# Editing a nanobody against Campylobacter acyl carrier protein

The target is acyl carrier protein from Campylobacter: MQQIKQFFKNIGREDLDENSQNLLSSGLIDSLDIMAFIAEVQKHYKKPFLLGGGGGVEPNDFENFENIKKLIERVML

The starting nanobody, numbered sequentially, is: QVQLQESGGGLVQAGGSLRLSCAASGSISSYLFAGWYRQAPGKQREFVAISLWSLRDYAGSVKGRFTISRDNAKNTVYLQMNSLEPEDTAVYYCNVFGGLVEYWGQGTQVTVSA

Modelled complex:
């Protein structure tokens, strides 16, 4: 969870934390935030964030920190 | 694996409109992001518009005037540019990004005369 908070901080979103809910559906984050976040994740793990092909990334994957954690574990770890 | 080709640029008078197209050589449905960037002479490339799922976001300087869209059946990304200003003069690049690789087009020149 702290790593995810740091990723958001690095893109200027220090206002977000593990208690933030409905991030995408409420409009709290937008597509530019998601793109910047993914770039930070790729920079940290030094490998591509696999979003296409058979990987299946959905809007719900970005709704809260727990879902983001599961997404990163699924595609990066 | 995917090649992108922009078209639709050209010379237009201020207040006019252009529609840029970005044709992909393969399916773009596997790339979550499609976007447009521009670079004016002597300046750094800047963000213009991005599409992700149903989300569309724009640089403040073009919001309300430009509209990004995509047609998955034609594997094409569009940028509708209305109310063009001389400050919009730049080479416009499209890109797609899905995490595996980022692909860029060669660019299309847009020149807006006063």
């Amino acid at each position: 969870m702290q790593q995810i908070k740091q990723f958001f901080k690095n893109i200027g979103r220090e206002d977000l934390d593990e208690n933030s809910q409905n991030l995408l559906s409420s409009g709290l984050i937008d597509s530019l935030d998601i793109m910047a976040f993914i770039a930070e994740v790729q920079k940290h793990y030094k490998k591509p964030f696999l979003l296409g092909g058979g990987g299946g990334v959905e809007p719900n994957d970005f709704e809260n920190f727990e879902n983001i954690k599961k997404l990163i574990e699924r595609v990066m770890l | 694996q995917v090649q992108l080709q922009e078209s639709g640029g050209g010379l237009v008078q201020a207040g006019g409109s252009l529609r840029l197209s970005c044709a992909a050589s393969g399916s773009i449905s596997s790339y979550l992001f499609a976007g447009w960037y521009r670079q004016a002479p002597g300046k750094q490339r800047e963000f213009v518009a991005i599409s992700l799922w149903s989300l569309r976001d724009y640089a403040g300087s073009v919001k309300g005037r430009f509209t990004i869209s995509r047609d998955n059946a034609k594997n094409t990304v569009y940028l509708q540019m209305n109310s063009l200003e001389p400050e919009d003069t730049a080479v416009y690049y499209c890109n797609v990004f899905g995490g595996l690789v980022e692909y860029w087009g060669q660019g299309t020149q847009v020149t807006v005369s006063a």

All structures and binding effects here are computed rather than measured.

## Trial 1

The edit is aspartate 57 to phenylalanine, in the binder's CDR2. Asp57 hydrogen-bonds to target Ser31, including its backbone, and lies against the like-charged Asp30. Predicted binding is worse than that of the running best, the starting design. No reliable pose emerges. Losing the hydrogen bonds may outweigh removing the repulsion in this setting.

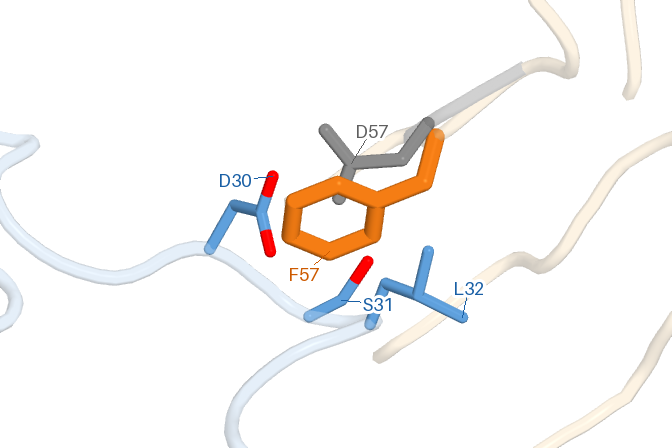
Aspartate 57 to phenylalanine, overlaid on the earlier pose near target Asp30 and Ser31, with the old side chain gray, the new one orange and target residues blue. Dashes in these pictures mark polar contacts in a single prediction; the text counts only contacts that most of the models share.

## Trial 2

The edits are aspartate 57 to glycine and, in CDR3, glycine 98 to tyrosine and leucine 100 to phenylalanine. Asp57 bonds to target Ser31, Gly98 grazes the target's Phe49 to Leu51, and Leu100 brushes its Pro48. The variant is predicted to associate less readily than the running best. Its placement is uncertain, and either lost hydrogen bonds or added bulk could be responsible.

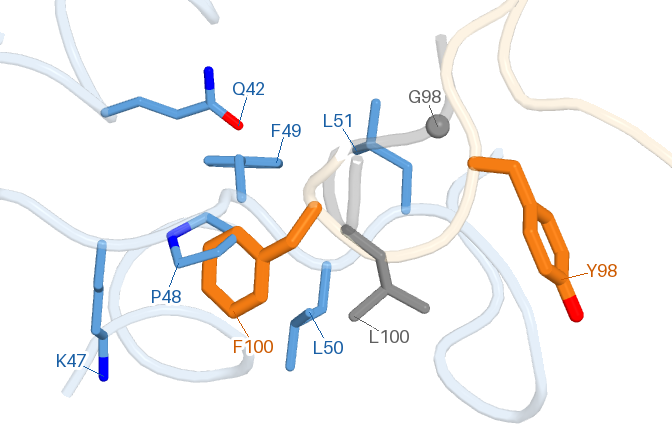
Glycine 98 to tyrosine and leucine 100 to phenylalanine, overlaid on the earlier pose near target Pro48 to Leu51.

## Trial 3

The edit is tryptophan 53 to tyrosine. This CDR2 residue rests on target Leu24, Val57, Glu58, Pro59 and Phe62. Computed binding strength seems lower than for the running best. No dependable pose results, perhaps because the smaller, more polar ring covers this mostly hydrophobic patch less well.

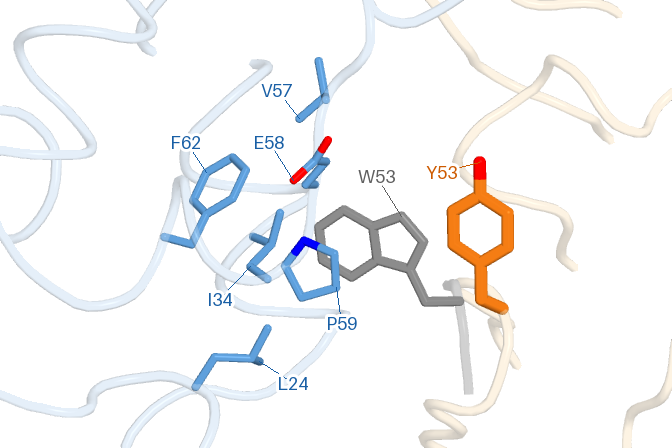
Tryptophan 53 to tyrosine, overlaid on the earlier pose near target Leu24, Val57, Pro59 and Phe62.

## Trial 4

The edit is isoleucine 50 to leucine, in CDR2, where Ile50 touches Met35 on a target helix. Predicted binding is better, and this variant becomes the running best. Leu50 keeps that contact and adds target Ser31 and Leu32. Leucine branches farther from the backbone, which probably fits the same hydrophobic volume more closely to the helix.

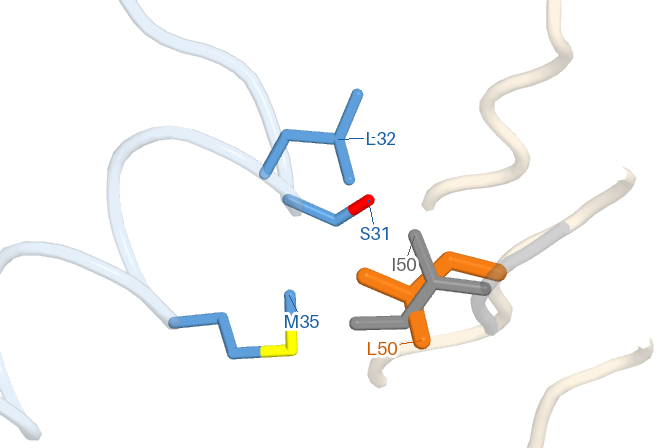
Isoleucine 50 to leucine, beside target Ser31, Leu32 and Met35.

## Trial 5

The edit is tryptophan 53 to valine, replacing the ring that spans target Leu24 and the loop around Pro59. The variant is predicted to associate far less readily than the running best, and cannot be placed with confidence. Together with the tyrosine result, this suggests that the patch needs a broad ring and that hydrophobicity alone is insufficient.

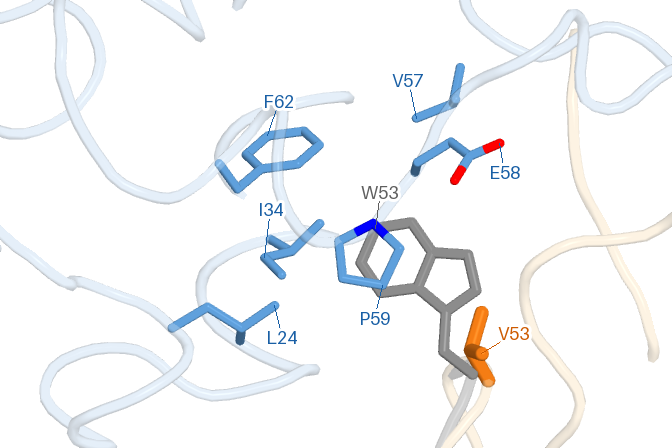
Tryptophan 53 to valine, overlaid on the earlier pose near target Leu24, Val57, Pro59 and Phe62.

## Trial 6

The edits are leucine 32 to proline in CDR1, leucine 55 to lysine in CDR2, and leucine 100 to proline in CDR3. The old residues contact, respectively, target Val57, Leu24 with Ser31, and Pro48. Computed binding strength seems higher, so all three edits join the running best.

Pro32 now lies against target Leu51 and Gly52, Lys55 retains Leu24, and Pro100 grazes the target's Leu50. The binder's Trp53 also reaches Leu51. The prolines may stiffen the binder's loops against this flexible-looking target stretch, but their effects cannot be separated here.

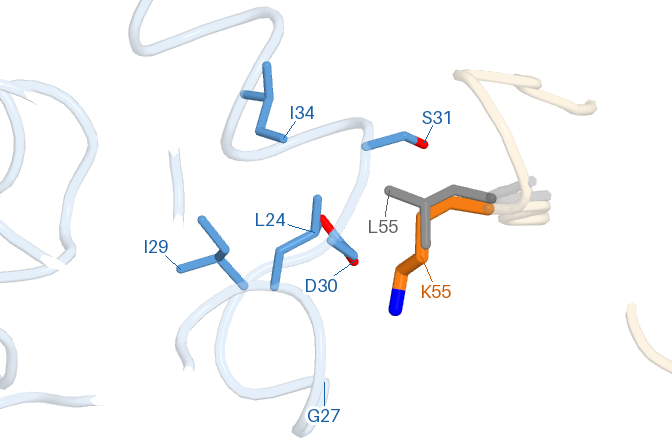
Leucine 55 to lysine, near target Leu24, Asp30 and Ser31.

## Trial 7

The edits are phenylalanine 33 to methionine, leucine 50 to tyrosine and glycine 98 to phenylalanine. Phe33, in CDR1, packs against target Ile34, Met35, Ile38 and Leu51. The binder's Leu50 meets target Ser31, Leu32 and Met35, while Gly98 forms backbone hydrogen bonds with Leu51 and Gly52. Predicted binding is far worse than that of the running best. No trustworthy pose remains, possibly because one ring is lost and others enter tight spaces.

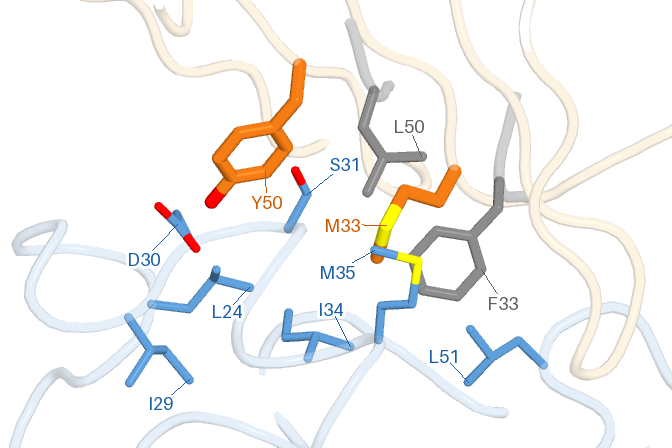
Phenylalanine 33 to methionine and leucine 50 to tyrosine, near target Ser31, Ile34, Met35 and Leu51.

## Trial 8

The edit is lysine 55 to leucine, at a position touching target Leu24. The variant is predicted to associate about as readily as the running best, which keeps lysine. Leu55 contacts Leu24 and regains target Ser31. Either side chain apparently supplies enough hydrocarbon in this pose, so the gain in trial 6 probably came from one or both prolines.

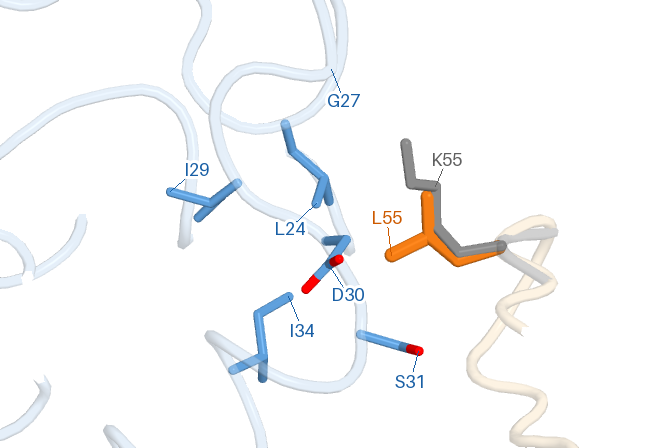
Lysine 55 to leucine, near target Leu24 and Ser31.

## Trial 9

The edits are proline 32 to glycine, leucine 50 to isoleucine and aspartate 57 to glutamine. Pro32 sits on target Leu51 and Gly52, the binder's Leu50 on target Ser31, Leu32 and Met35, and Asp57 bonds to Ser31. Computed binding strength seems far lower than for the running best.

Gly32 only skims the target loop, and Ile50 loses target Ser31. Gln57 hydrogen-bonds to target Asp30 and the Ser31 backbone. The binder's Ser29 and Ser30 gain backbone bonds, but Gly98 loses its bond to target Gly52, and Phe33 cedes target Ile38 to Phe97. Looser packing may outweigh the new polar contacts.

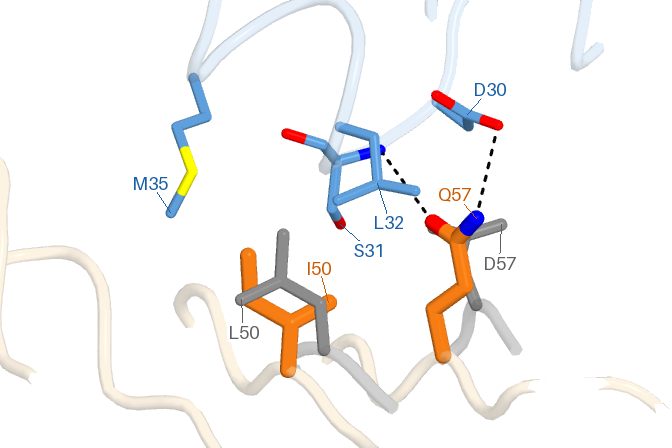
Aspartate 57 to glutamine and leucine 50 to isoleucine, near target Asp30, Ser31, Leu32 and Met35.

## Trial 10

The edit is serine 30 to glutamate, in CDR1, where Ser30 lightly touches target Gly52 and Gly53. Predicted binding is on par with that of the running best, which is retained. Glu30 makes the same faint contacts, and the glycines offer no charged partner, so this side chain probably matters little.

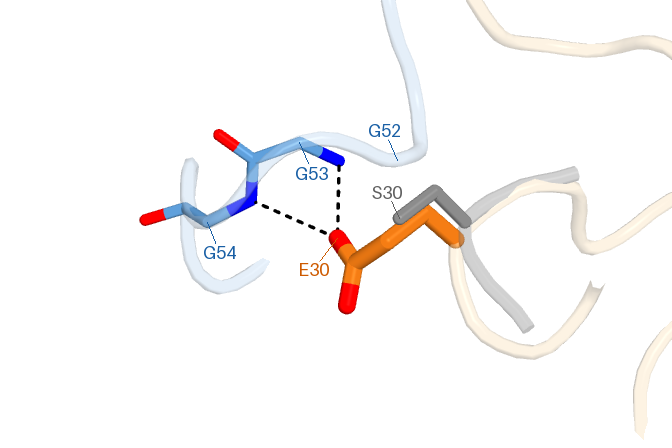
Serine 30 to glutamate, beside target Gly52, Gly53 and Gly54.

## Trial 11

The edits are proline 32 to serine, glycine 98 to histidine and proline 100 to tryptophan. Pro32 and Gly98 both engage target Leu51 and Gly52, while Pro100 brushes the target's Leu50. The variant is predicted to associate less readily than the running best.

Trp100 picks up target Pro48 and Phe49, but Ser32 keeps only Leu51, His98 makes no lasting contact, and Trp53 loses Leu51. The new aromatic packing seems not to repay the lost backbone pairing and loop contacts.

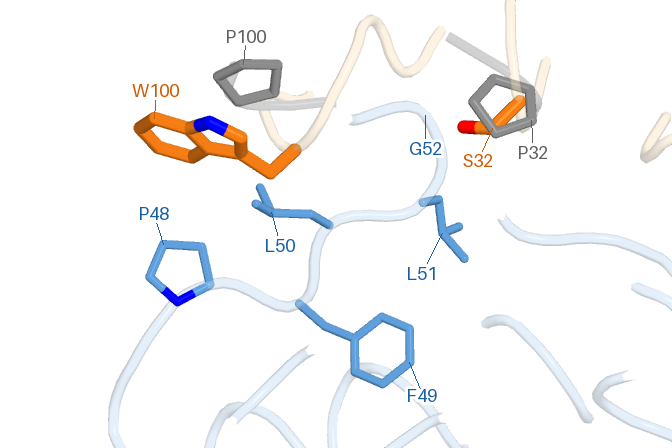
Proline 100 to tryptophan and proline 32 to serine, along target Pro48 to Gly52.

## Trial 12

The edits are phenylalanine 33 to valine, lysine 55 to glycine and glycine 99 to methionine. Phe33 covers target Ile34, Met35, Ile38 and Leu51, Lys55 touches Leu24, and Gly99 grazes the target's Leu50. Computed binding strength seems far lower than for the running best, with no credible pose. Shrinking Phe33 could leave a hydrophobic gap, though the other edits may contribute.

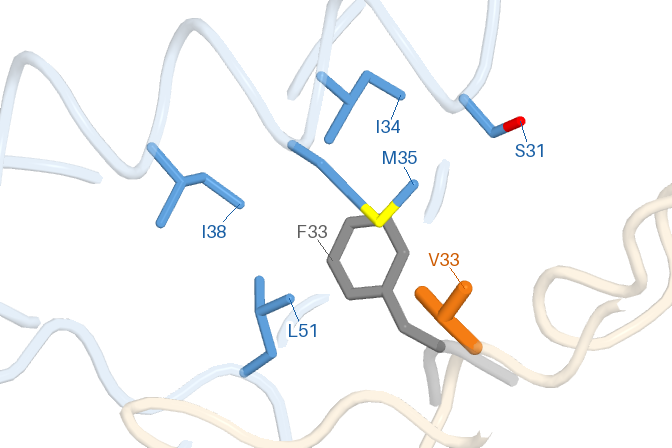
Phenylalanine 33 to valine, near target Ile34, Met35, Ile38 and Leu51.

## Trial 13

The edit is aspartate 57 to serine. Asp57 still bonds to target Ser31 beside Asp30. Predicted binding is far worse than that of the running best, and the pose is unresolved. Serine removes the repulsion, but may be too short to keep the hydrogen bonds or offer packing in their place.

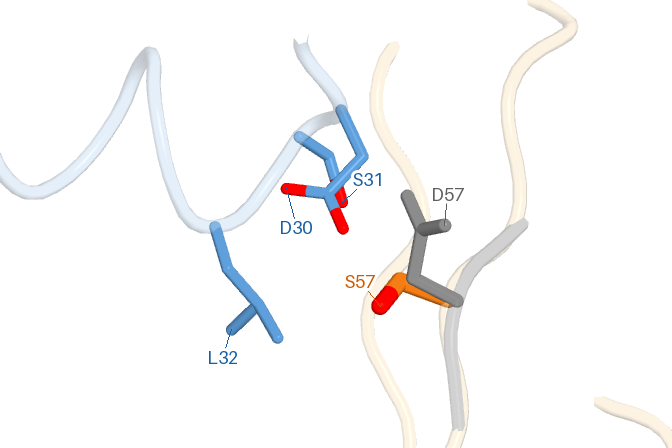
Aspartate 57 to serine, overlaid on the earlier pose near target Asp30 and Ser31.

## Trial 14

The edits are leucine 50 to isoleucine, lysine 55 to arginine and proline 100 to glycine. The old residues touch, respectively, the target helix from Ser31 to Met35, target Leu24 and target Leu50. The variant is predicted to associate about as readily as the running best, which stands.

Ile50 loses target Met35, Arg55 keeps Leu24, and the Gly100 backbone bonds to target Gln42. The binder's Phe33, Phe97 and Glu102 gain helix contacts, while its hold on target Leu51 and Gly52 loosens. These changes appear to cancel.

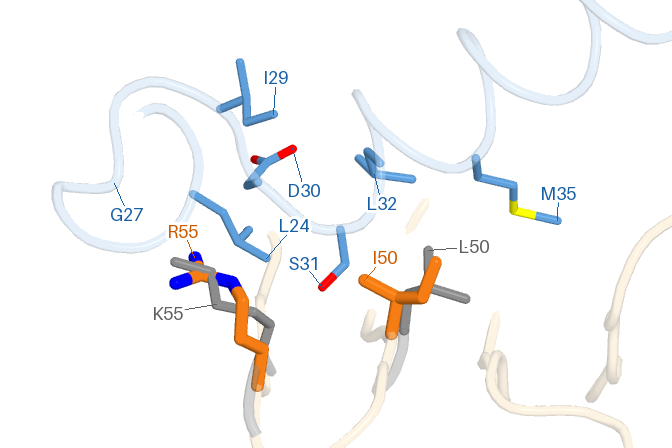
Lysine 55 to arginine and leucine 50 to isoleucine, near target Leu24, Ser31, Leu32 and Met35.

## Trial 15

The edit is aspartate 57 to phenylalanine, now alongside the binder's Pro32, Leu50, Lys55 and Pro100. Asp57 bonds to target Ser31 and sits close to Asp30. Computed binding strength seems far higher, and the variant becomes the running best.

The pose shifts, and Phe57 packs against target Leu24 and Ser25. Phe33 leaves target Met35, Ile38 and Leu51 for Val57 and Phe62, and Pro32 also reaches Val57. The same edit fared poorly in trial 1, so the intervening edits probably make accessible a pose in which the ring can pack.

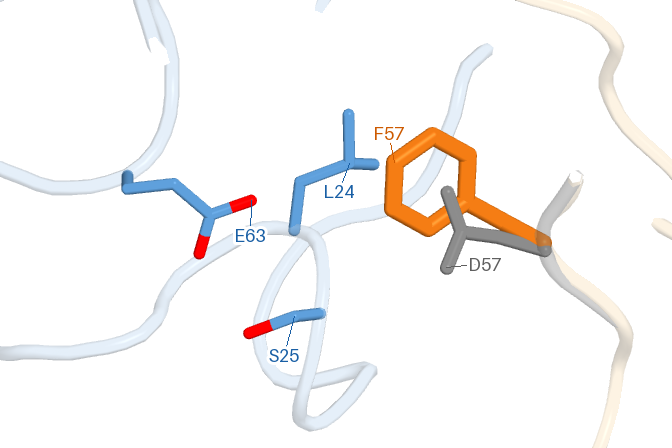
Aspartate 57 to phenylalanine, with the old binder overlaid on the new pose near target Leu24, Ser25 and Glu63.

## Trial 16

The edit is glycine 98 to glutamate. Gly98 forms a backbone hydrogen bond with target Leu51. Predicted binding is far worse than that of the running best, and no convincing pose is found. Every variant with a side chain here has fared poorly, suggesting that the close backbone approach needs glycine, although only this trial isolates the position.

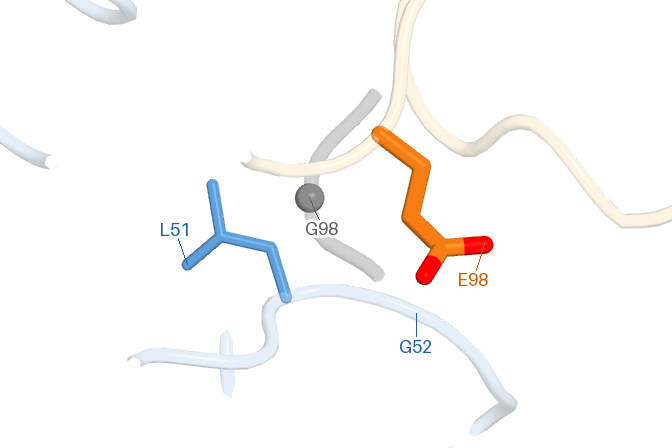
Glycine 98 to glutamate, beside target Leu51 and Gly52.

## Trial 17

The edit is lysine 55 to leucine. In the shifted pose, Lys55 lies along target Pro59 and hydrogen-bonds to Asn60. The variant is predicted to associate far less readily than the running best, and its position is uncertain. Leucine served beside target Leu24 in trial 8, but it cannot make the side-chain hydrogen bond that now seems important.

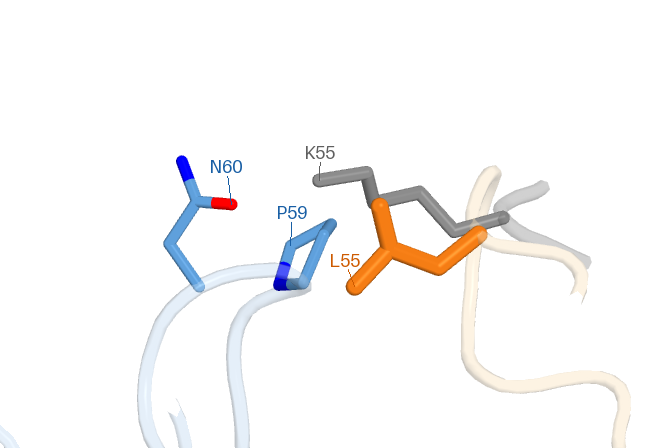
Lysine 55 to leucine, overlaid on the earlier pose near target Pro59 and Asn60.

## Trial 18

The edits are proline 32 to glutamine, leucine 50 to phenylalanine and, in CDR3, phenylalanine 97 to tyrosine. Pro32 contacts target Leu51, Gly52 and Val57, the binder's Leu50 meets target Leu24 and Ser31, and Phe97 covers Ser31, Ile34, Met35 and Ile38. Computed binding strength seems far lower than for the running best, with no reliable pose. Added bulk or polarity at these largely hydrophobic contacts could be responsible.

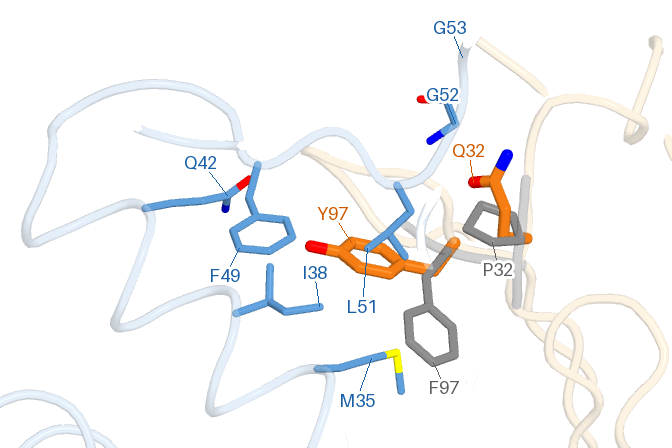
Phenylalanine 97 to tyrosine and proline 32 to glutamine, near target Met35, Ile38, Leu51 and Gly52.

## What the target wants

The best design comes from trial 15 and is predicted to bind far better than the start, with a confidently modelled interface. It carries Pro32, Leu50, Lys55, Phe57 and Pro100.

Its sequence is: QVQLQESGGGLVQAGGSLRLSCAASGSISSYPFAGWYRQAPGKQREFVALSLWSKRFYAGSVKGRFTISRDNAKNTVYLQMNSLEPEDTAVYYCNVFGGPVEYWGQGTQVTVSA

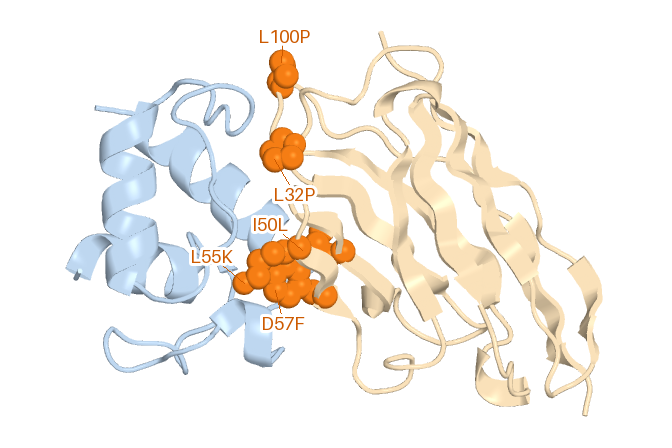
The final complex, with the target pale blue, the binder pale orange and side chains that differ from the start as orange spheres.

The predictions favor hydrophobic, largely aromatic cover for the target's helices. The binder's Phe97 and Phe33 meet target Ile34, framework Tyr37 and Trp104 meet Met35, and Leu50 and Phe57 meet Leu24. Tyr37 also hydrogen-bonds to target Ser31.

Against the target's loops, they favor compact Pro32 and a glycine at 98 for backbone pairing with target Leu51. The binder's Trp53 supplies a broad ring on target Pro59 and bonds to the Val57 backbone, while Lys55 provides a long donor for Asn60.

They disfavor shrinking Trp53, adding a side chain at 98 and placing a small residue at 57. Less certainly, since these edits came in groups, they disfavor replacing Pro32 or Phe33, or putting a ring at 50. The preferences at 55 and 57 depend on the rest of the binder, so an edit is worth retesting once its surroundings change.